The target was the bacterial flagellar protein FliS: MTNPYDIYIKTDIETASPLKQIIMLYDKAIVSLKQAVEDIKNNRIKDKVENIHKATDIILALDAALDLEKGGEIAKNLKDLYNFAYNKLLEAHAKNDTELINDIIEILETLRSAWEEIESKS

The starting binder was a nanobody, numbered sequentially along its chain: EVQLVESGGGLVQPGGSLTLSCAASGFTIKNLRMAWYRQAPGKKRELVAGVFGPRLTEYMDSVKGRFTISRDNAKNSVYLQMNSLRAEDTAVYYCAAKDLSRLGLEYWGQGTLVTVSS

Predicted structure:
């Protein structure tokens, strides 16, 4: 398996635990999307917009931080998944489609669990 | 051992139909992104159709309305129904799986040739 620390670009002034940072970003995106589902169900439009923006900003940050050269095929595959999730989330936002949001949450939860397994073994 | 095996390719006239099948073994496809790609001679491999879960489908523009991707989790198989075939659909078609539990690790079949010729 590709070295998981090579999948993302590292900076000299970042914190010392890159895998924990990635997992925390996933958690924040997932929580925001779960809130957006509830916001739609309860007609809280302003809160829905805010929570979807939080999630899309996180996905963009994860995408922008990928090291496509050192991360190899996994980084390329993650970039495809992030772009797919981002575009489908914009569609769900426009349509208030909670089932589509839940599908995106499932993708993120599966990826988060994969990162957590790697982190716990390191 | 993880394996994807395509079948159903062949020679067909323009306007004809084919159904491609992809049987998976060594894993279940339920939690994977399944897709069909194609590669014509001298061209880059391109995504034809993909499916995540029960409703997340995507198609390249040139096949929308003509091709339908479906999955049968009980048979551990994915299908591509191709209707109204055109000469430009001639290619080797590959089944692929992306395993999200392994950060999107991809698995590929060996391909099945589709030739559309009068």
């Amino acid at each position: 398996m590709t070295n998981p620390y090579d999948i993302y670009i590292k900076t000299d002034i970042e914190t010392a635990s890159p895998l924990k940072q990635i997992i925390m970003l996933y958690d924040k995106a997932i929580v925001s999307l779960k809130q957006a589902v509830e916001d739609i169900k309860n007609n809280r439009i302003k809160d829905k917009v805010e929570n979807i923006h939080k999630a899309t900003d996180i996905i963009l940050a994860l995408d922008a931080a990928l090291d496509l050269e050192k991360g190899g095929e996994i980084a390329k595959n993650l970039k495809d998944l992030y772009n797919f999730a981002y575009n489908k989330l914009l569609e769900a936002h426009a349509k208030n489609d909670t089932e589509l949001i839940n599908d995106i949450i499932e993708i993120l939860e599966t990826l988060r669990s994969a990162w957590e397994e790697i982190e716990s073994k390191s | 051992e993880v394996q994807l095996v395509e079948s159903g390719g062949g020679l067909v006239q323009p306007g004809g139909s084919l159904t491609l099948s992809c049987a998976a073994s060594g894993f279940t496809i339920k939690n994977l992104r399944m897709a069909w790609y194609r590669q014509a001679p001298g061209k880059k491999r391109e995504l034809v159709a993909g499916v995540f879960g029960p409703r997340l489908t995507e198609y390249m523009d040139s096949v929308k309305g003509r091709f339908t991707i479906s999955r049968d989790n009980a048979k551990n198989s994915v299908y591509l129904q191709m209707n109204s075939l055109r000469a430009e659909d001639t290619a080797v078609y590959y089944c692929a799986a992306k395993d999200l539990s392994r950060l999107g690790l991809e698995y590929w079949g060996q391909g099945t040739l589709v030739t559309v010729s009068s």

All structures and binding outcomes described here were computed, and none was measured.

The first variant carried L103I in CDR3, where binder Leu103 lay against target Ile74, Ala114, Trp115 and Ile118. Computed binding went down, and the binder could not be placed reliably. Since isoleucine is just as hydrophobic, its branching near the backbone probably fitted this patch less well.

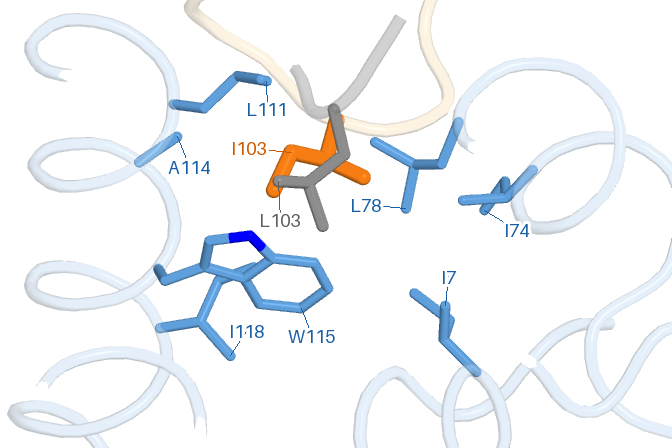
L103I near target Ile74, Ala114, Trp115 and Ile118, with the old side chain gray, the new one orange and target residues blue. In every panel, a dashed line is a polar contact in that particular model; the text counts only contacts that most of the models share.

E58P, L100G, G104P and L105T came together. Binder Glu58 had touched target Phe84, and binder Leu100 had nestled among target Leu81, Ile107, Thr110 and Leu111. The binder's Gly104 backbone had hydrogen-bonded to target Asn77, while its Leu105 grazed target Ile74 and Asn77. Predicted binding was reduced, with no dependable arrangement of the complex. Lost leucine packing and proline's backbone restrictions were both plausible causes.

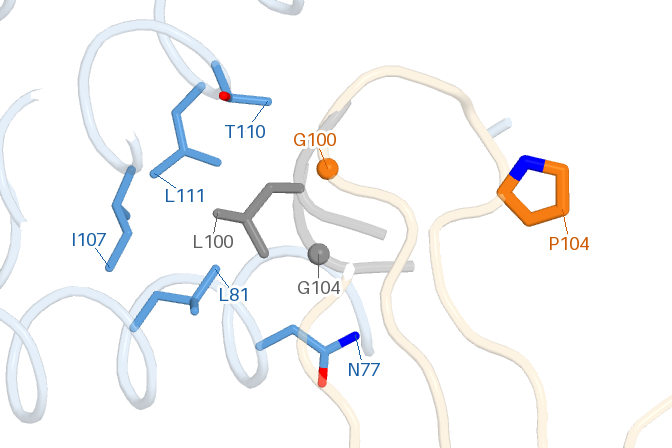
L100G and G104P overlaid on the parent's pose, near target Asn77, Leu81 and Ile107.

L56F, S101F and L103F introduced three aromatic rings. Binder Leu56, in CDR2, had contacted target Phe84, Lys88, Leu100 and Asp103. The binder's Ser101 had skimmed target Thr110 and Ala114, and its Leu103 had occupied the target's Trp115 patch. Computed binding fell. The placement was uncertain, though the rings may have been too bulky.

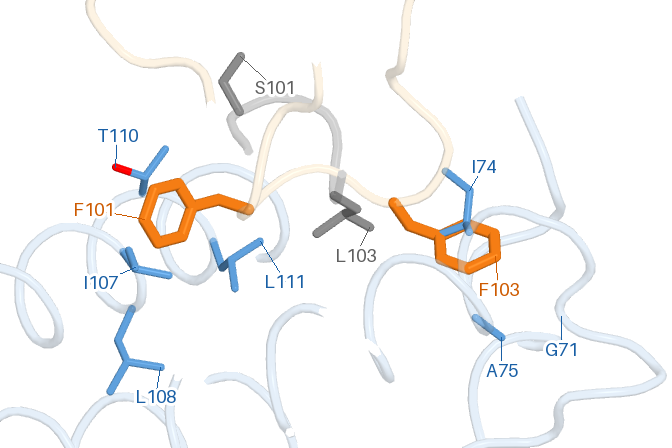
L103F and S101F overlaid on the parent's pose, near target Ile74, Thr110 and Leu111.

F52N, E58V and L103H replaced binder Phe52, which had no lasting partner, and the residues touching target Phe84 and the Trp115 patch. Predicted binding declined, and no trustworthy complex emerged. A polar histidine may have suited that hydrophobic patch poorly, but its effect was not isolated.

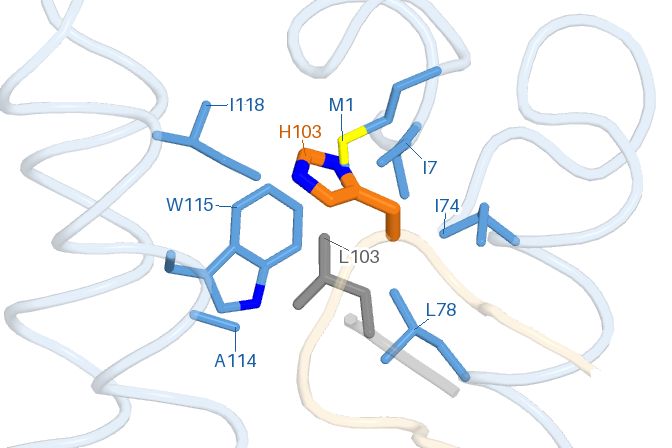
L103H near target Ile74, Ala114, Trp115 and Ile118.

F52Y alone added a hydroxyl to the binder's unengaged Phe52 in CDR2. Computed binding went up, and this variant replaced the starting design as the parent. The tyrosine rested against target Leu81, Phe84 and Ile107, suggesting that the gain came from seating the ring on hydrophobic helical surface.

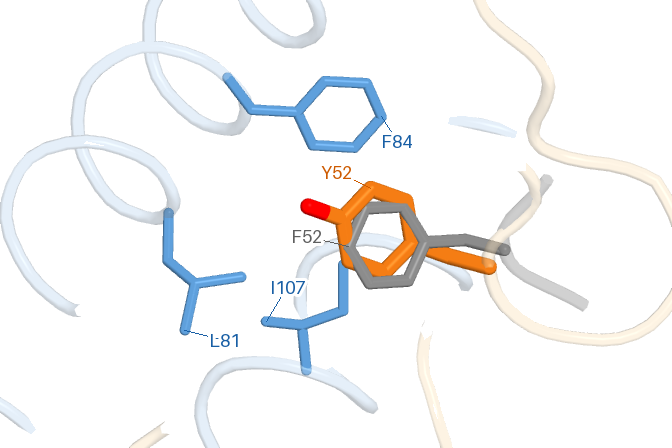
F52Y with target Leu81, Phe84 and Ile107.

The next variant combined E58N, K98Y and S101T. Binder Lys98, in CDR3, had formed a salt bridge with target Asp80 and touched target Leu81, while the other two residues lay by target Phe84 and Thr110, respectively. Predicted binding was reduced. Binder Asn58 and Thr101 kept the old contacts, but its Tyr98 met only target Asn77. Although binder Glu106 gained a hydrogen bond to that asparagine, the CDR3 leucines lost target Thr110 and Ile74. These losses and the missing salt bridge probably outweighed the gain.

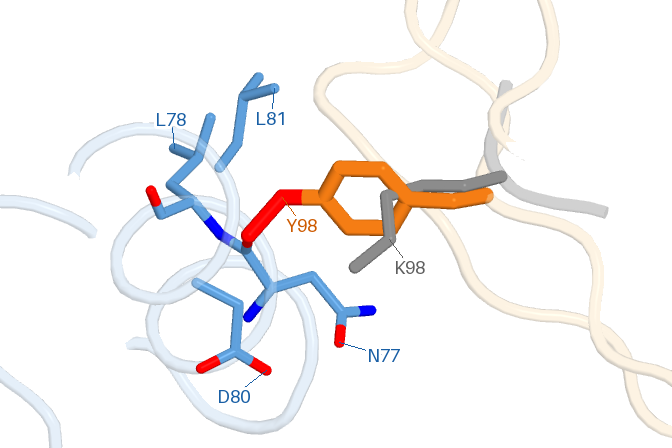
K98Y with target Asn77, Asp80 and Leu81.

R33L, Y52F and L56A followed. Binder Arg33, in CDR1, had lacked a stable contact, whereas its Tyr52 and Leu56 had both leaned on target Phe84 and nearby residues. Computed binding rose sharply, making this the parent. Binder Leu33 now covered target Leu81 and Phe84, and the restored Phe52 reached target Phe84, Asp103, Glu106 and Ile107. The backbones of binder Arg55 and Ala56 hydrogen-bonded to target Asp103, and the arginine exchanged salt bridges with target Glu99 and Asp103 for one with Asp97. Added hydrophobic coverage and a smaller residue 56 may together have let CDR2 settle closer.

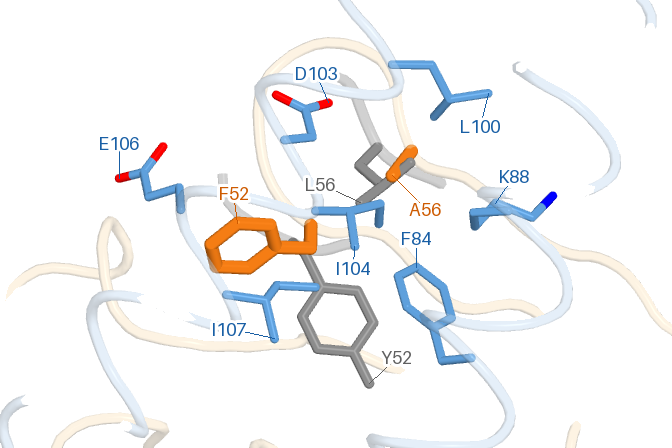
L56A and Y52F with target Phe84, Asp103, Glu106 and Ile107.

K98N shortened the binder lysine that lay along target Asn77, Asp80 and Leu81 and paired with the aspartate's charge. Predicted binding dropped steeply, leaving no reliable pose. Asparagine probably lacked the reach to maintain either the packing or a bond to target Asp80.

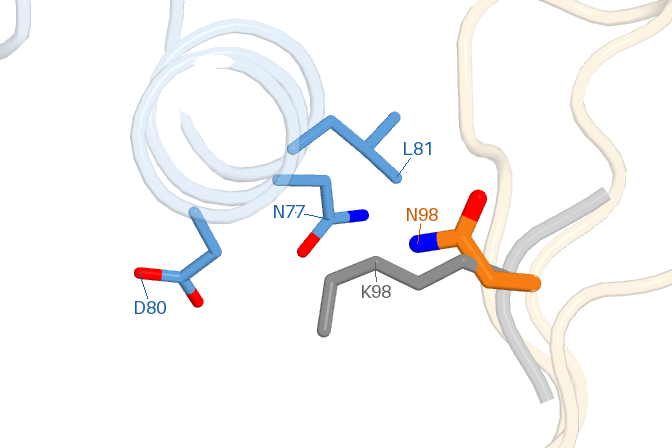
K98N with target Asn77, Asp80 and Leu81.

N31K, F52Y, K98Y and E106L were then combined. Binder Asn31 had grazed target Thr110, and binder Phe52 and Lys98 had held the contacts just described. The binder's Glu106 had sat near the like charge of target Glu73. Predicted binding improved, and the variant became the parent. Binder Tyr52 added a hydrogen bond to target Glu106, which binder Lys31 only brushed. Binder Tyr98 kept the lysine's packing and this time hydrogen-bonded to target Asp80, while binder Leu106 touched target Asn77. The new bonds and relief of charge repulsion likely outweighed some lost CDR2 contacts, though no single replacement could be credited.

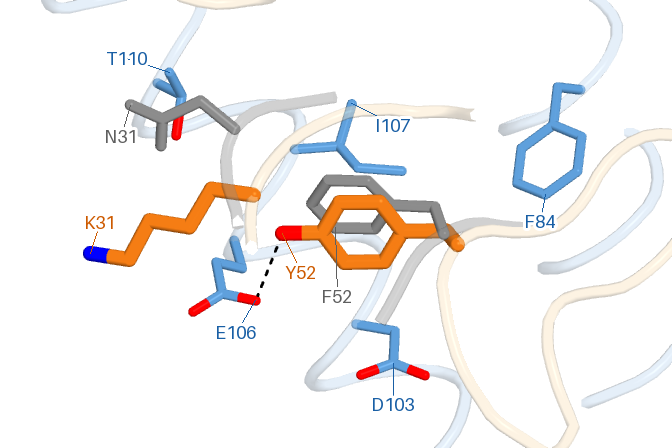
F52Y and N31K with target Phe84, Glu106, Ile107 and Thr110.

R102S removed a binder arginine that only glanced off target Ile74 and Ala114. Computed binding was essentially unchanged, so the parent stayed. Serine was similarly peripheral. New links from binder Tyr37 to target Asp80 and from binder Glu58 to target Lys88 brought no evident benefit.

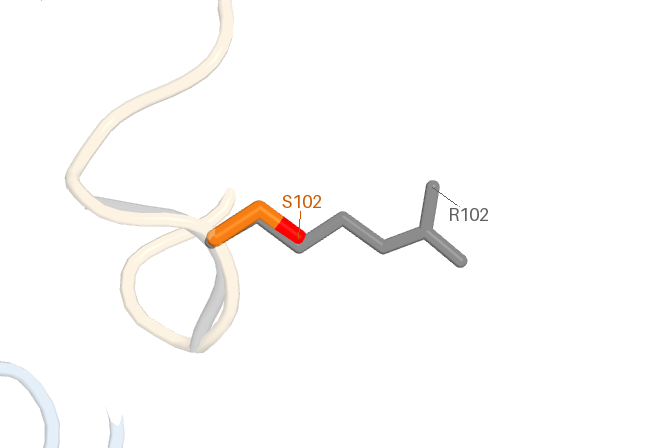
R102S, with no target residue close enough to draw.

R102S was next joined by G53S and E58N, where binder Gly53 had lightly touched target Asp103 and binder Glu58 had rested on target Phe84. Predicted binding held level, and the parent was kept. Binder Ser53 and Tyr37 hydrogen-bonded to target Asp103 and Asp80, respectively. Binder Asn58 preserved the old packing, suggesting that a charge there was dispensable.

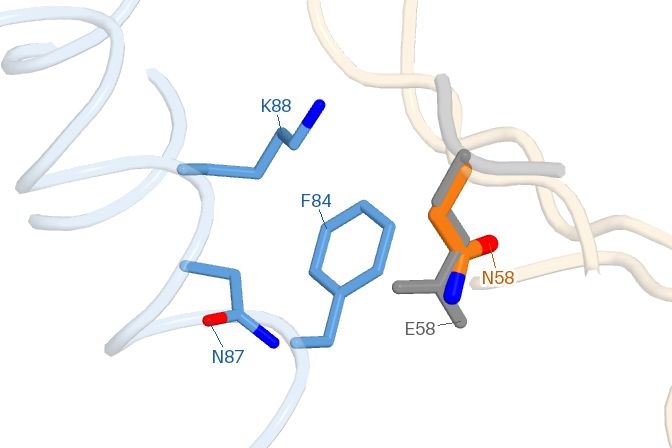
E58N with target Phe84, Asn87 and Lys88.

L33G deleted the binder side chain covering target Leu81 and Phe84. Computed binding went far down. Glycine made no persistent contact, and binder Tyr52 gained target Leu81 but lost target Asp103 and Glu106, hydrogen bond included. The leucine apparently both supplied hydrophobic packing and helped position the tyrosine.

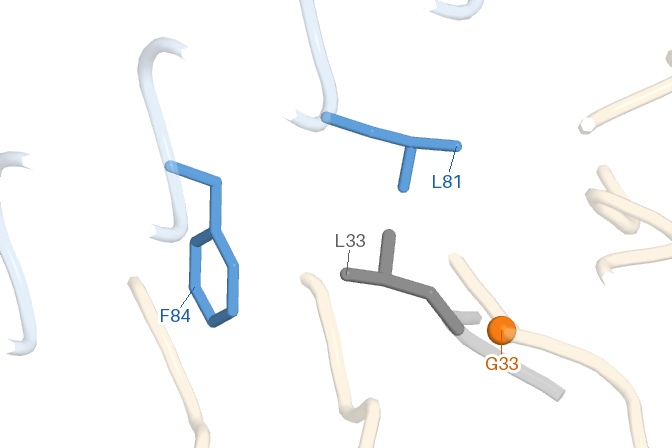
L33G with target Leu81 and Phe84.

Another variant carried R55Y, L100R and L106Y. Binder Arg55 had formed salt bridges with target Asp97 and Glu99, binder Leu100 had lain amid target Leu81, Ile107, Thr110 and Leu111, and binder Leu106 had touched target Asn77. Predicted binding was greatly reduced, and the complex was poorly defined. Putting a charge in a hydrophobic site and removing the salt bridges could each have contributed.

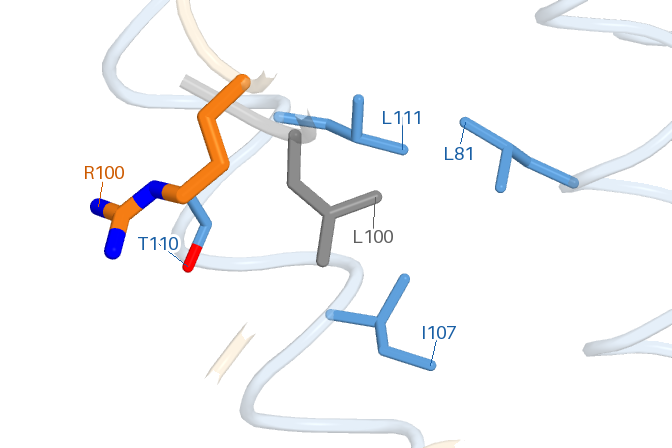
L100R overlaid on the parent's pose, among target Leu81, Ile107, Thr110 and Leu111.

G53S was tried alone, at the binder glycine skimming target Asp103. Computed binding stayed about the same, and the replacement was not retained. Serine again hydrogen-bonded to that aspartate, and binder Glu58 bonded to target Asn87, but binder Ala56 lost its packing on target Asp103. The gains and loss may have cancelled.

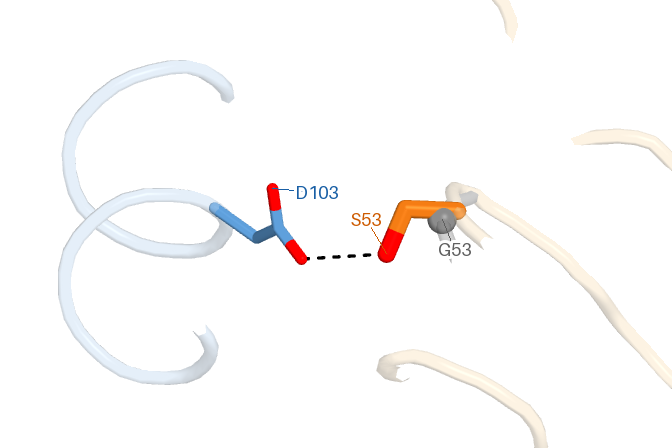
G53S with target Asp103.

A56F, Y98N, R102V and L105V spanned two loops. Binder Ala56 had fitted against target Phe84 and Asp103, and binder Tyr98 had bonded to target Asp80. The binder's Arg102 had grazed target Ile74, on which its Leu105 rested. A large fall in predicted binding followed, without a credible placement. Crowding at position 56 was plausible, and asparagine at 98 had already been unfavorable alone.

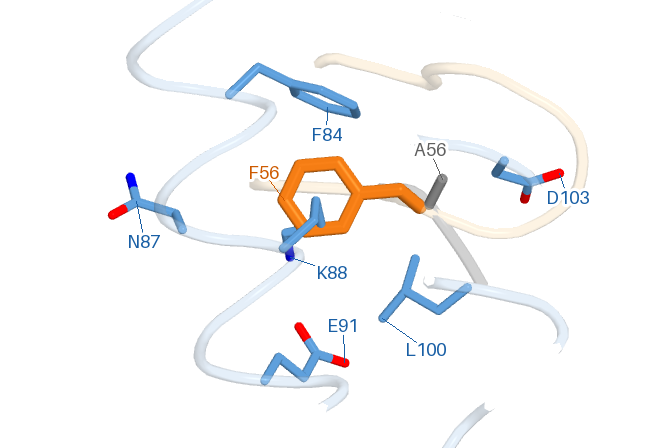
A56F overlaid on the parent's pose, near target Phe84, Lys88 and Asp103.

L33T, E58M, L103Y and G104M replaced two binder residues touching target Phe84, the leucine beside target Trp115, and the glycine bonded to target Asn77. Computed binding went down markedly. No contacts could be assigned with confidence, but weaker hydrophobic packing at 33 and added bulk in CDR3 were possible reasons.

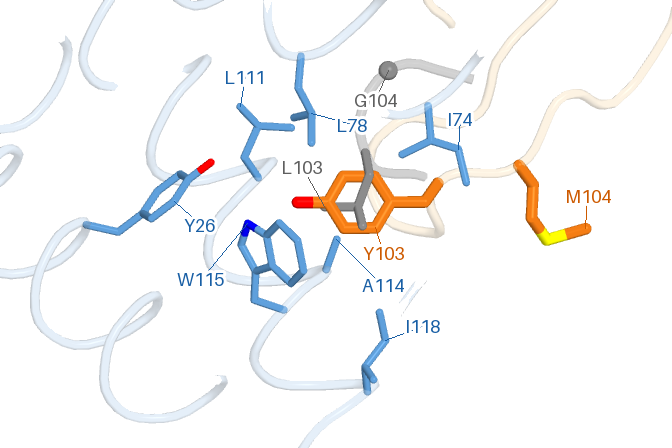
L103Y and G104M near target Ile74, Leu78, Trp115 and Ile118.

A56E, Y98H, S101L and G104Q altered binder residues that had lain by target Asp103, Asp80, Thr110 and Asn77, respectively. Predicted binding was much reduced, and the binding geometry was uncertain. Glutamate may have been repelled by target Asp103, although the other replacements could also have been responsible.

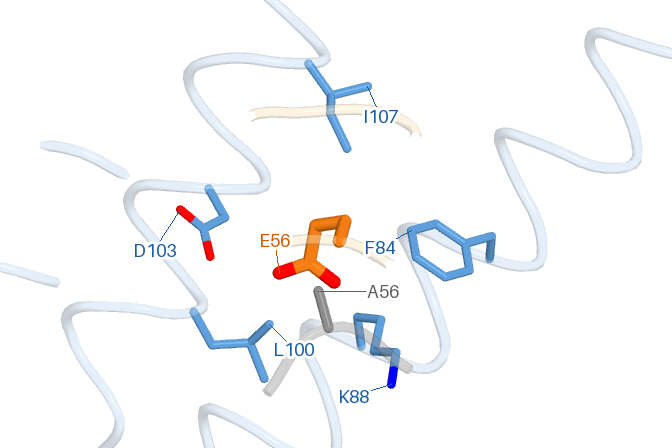
A56E with target Phe84, Lys88 and Asp103.

The best design overall carried N31K, R33L, F52Y, L56A, K98Y and E106L, with a confidently modelled interface and predicted binding far above the start: EVQLVESGGGLVQPGGSLTLSCAASGFTIKKLLMAWYRQAPGKKRELVAGVYGPRATEYMDSVKGRFTISRDNAKNSVYLQMNSLRAEDTAVYYCAAYDLSRLGLLYWGQGTLVTVSS

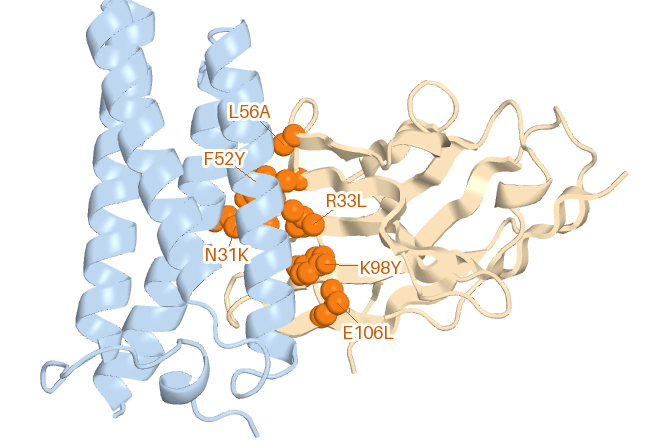
The final complex, with the target pale blue, the binder pale orange and side chains differing from the start as orange spheres.

The predictions favored a binder that covered the FliS helices with well-fitted hydrophobic side chains: Leu33 on target Leu81 and Phe84, Leu100 among target Leu81, Ile107 and Leu111, and Leu103 beside target Ile74 and Trp115. Around these, they favored an aromatic residue at binder position 52 and a side chain at 98 able to reach target Asp80, either lysine or, in a suitable background, tyrosine. A small residue at binder position 56, Arg55 facing target Asp97 and Glu99, Gly104 bonding to target Asn77, and an uncharged residue at 106 also appeared useful, on evidence from combined replacements only. Serine at binder position 53 or 102 made little difference. The predictions argued against stripping the side chain at 33, asparagine at 98 and even isoleucine at 103, and less directly against glycine or arginine at 100 and bulk or negative charge at 56.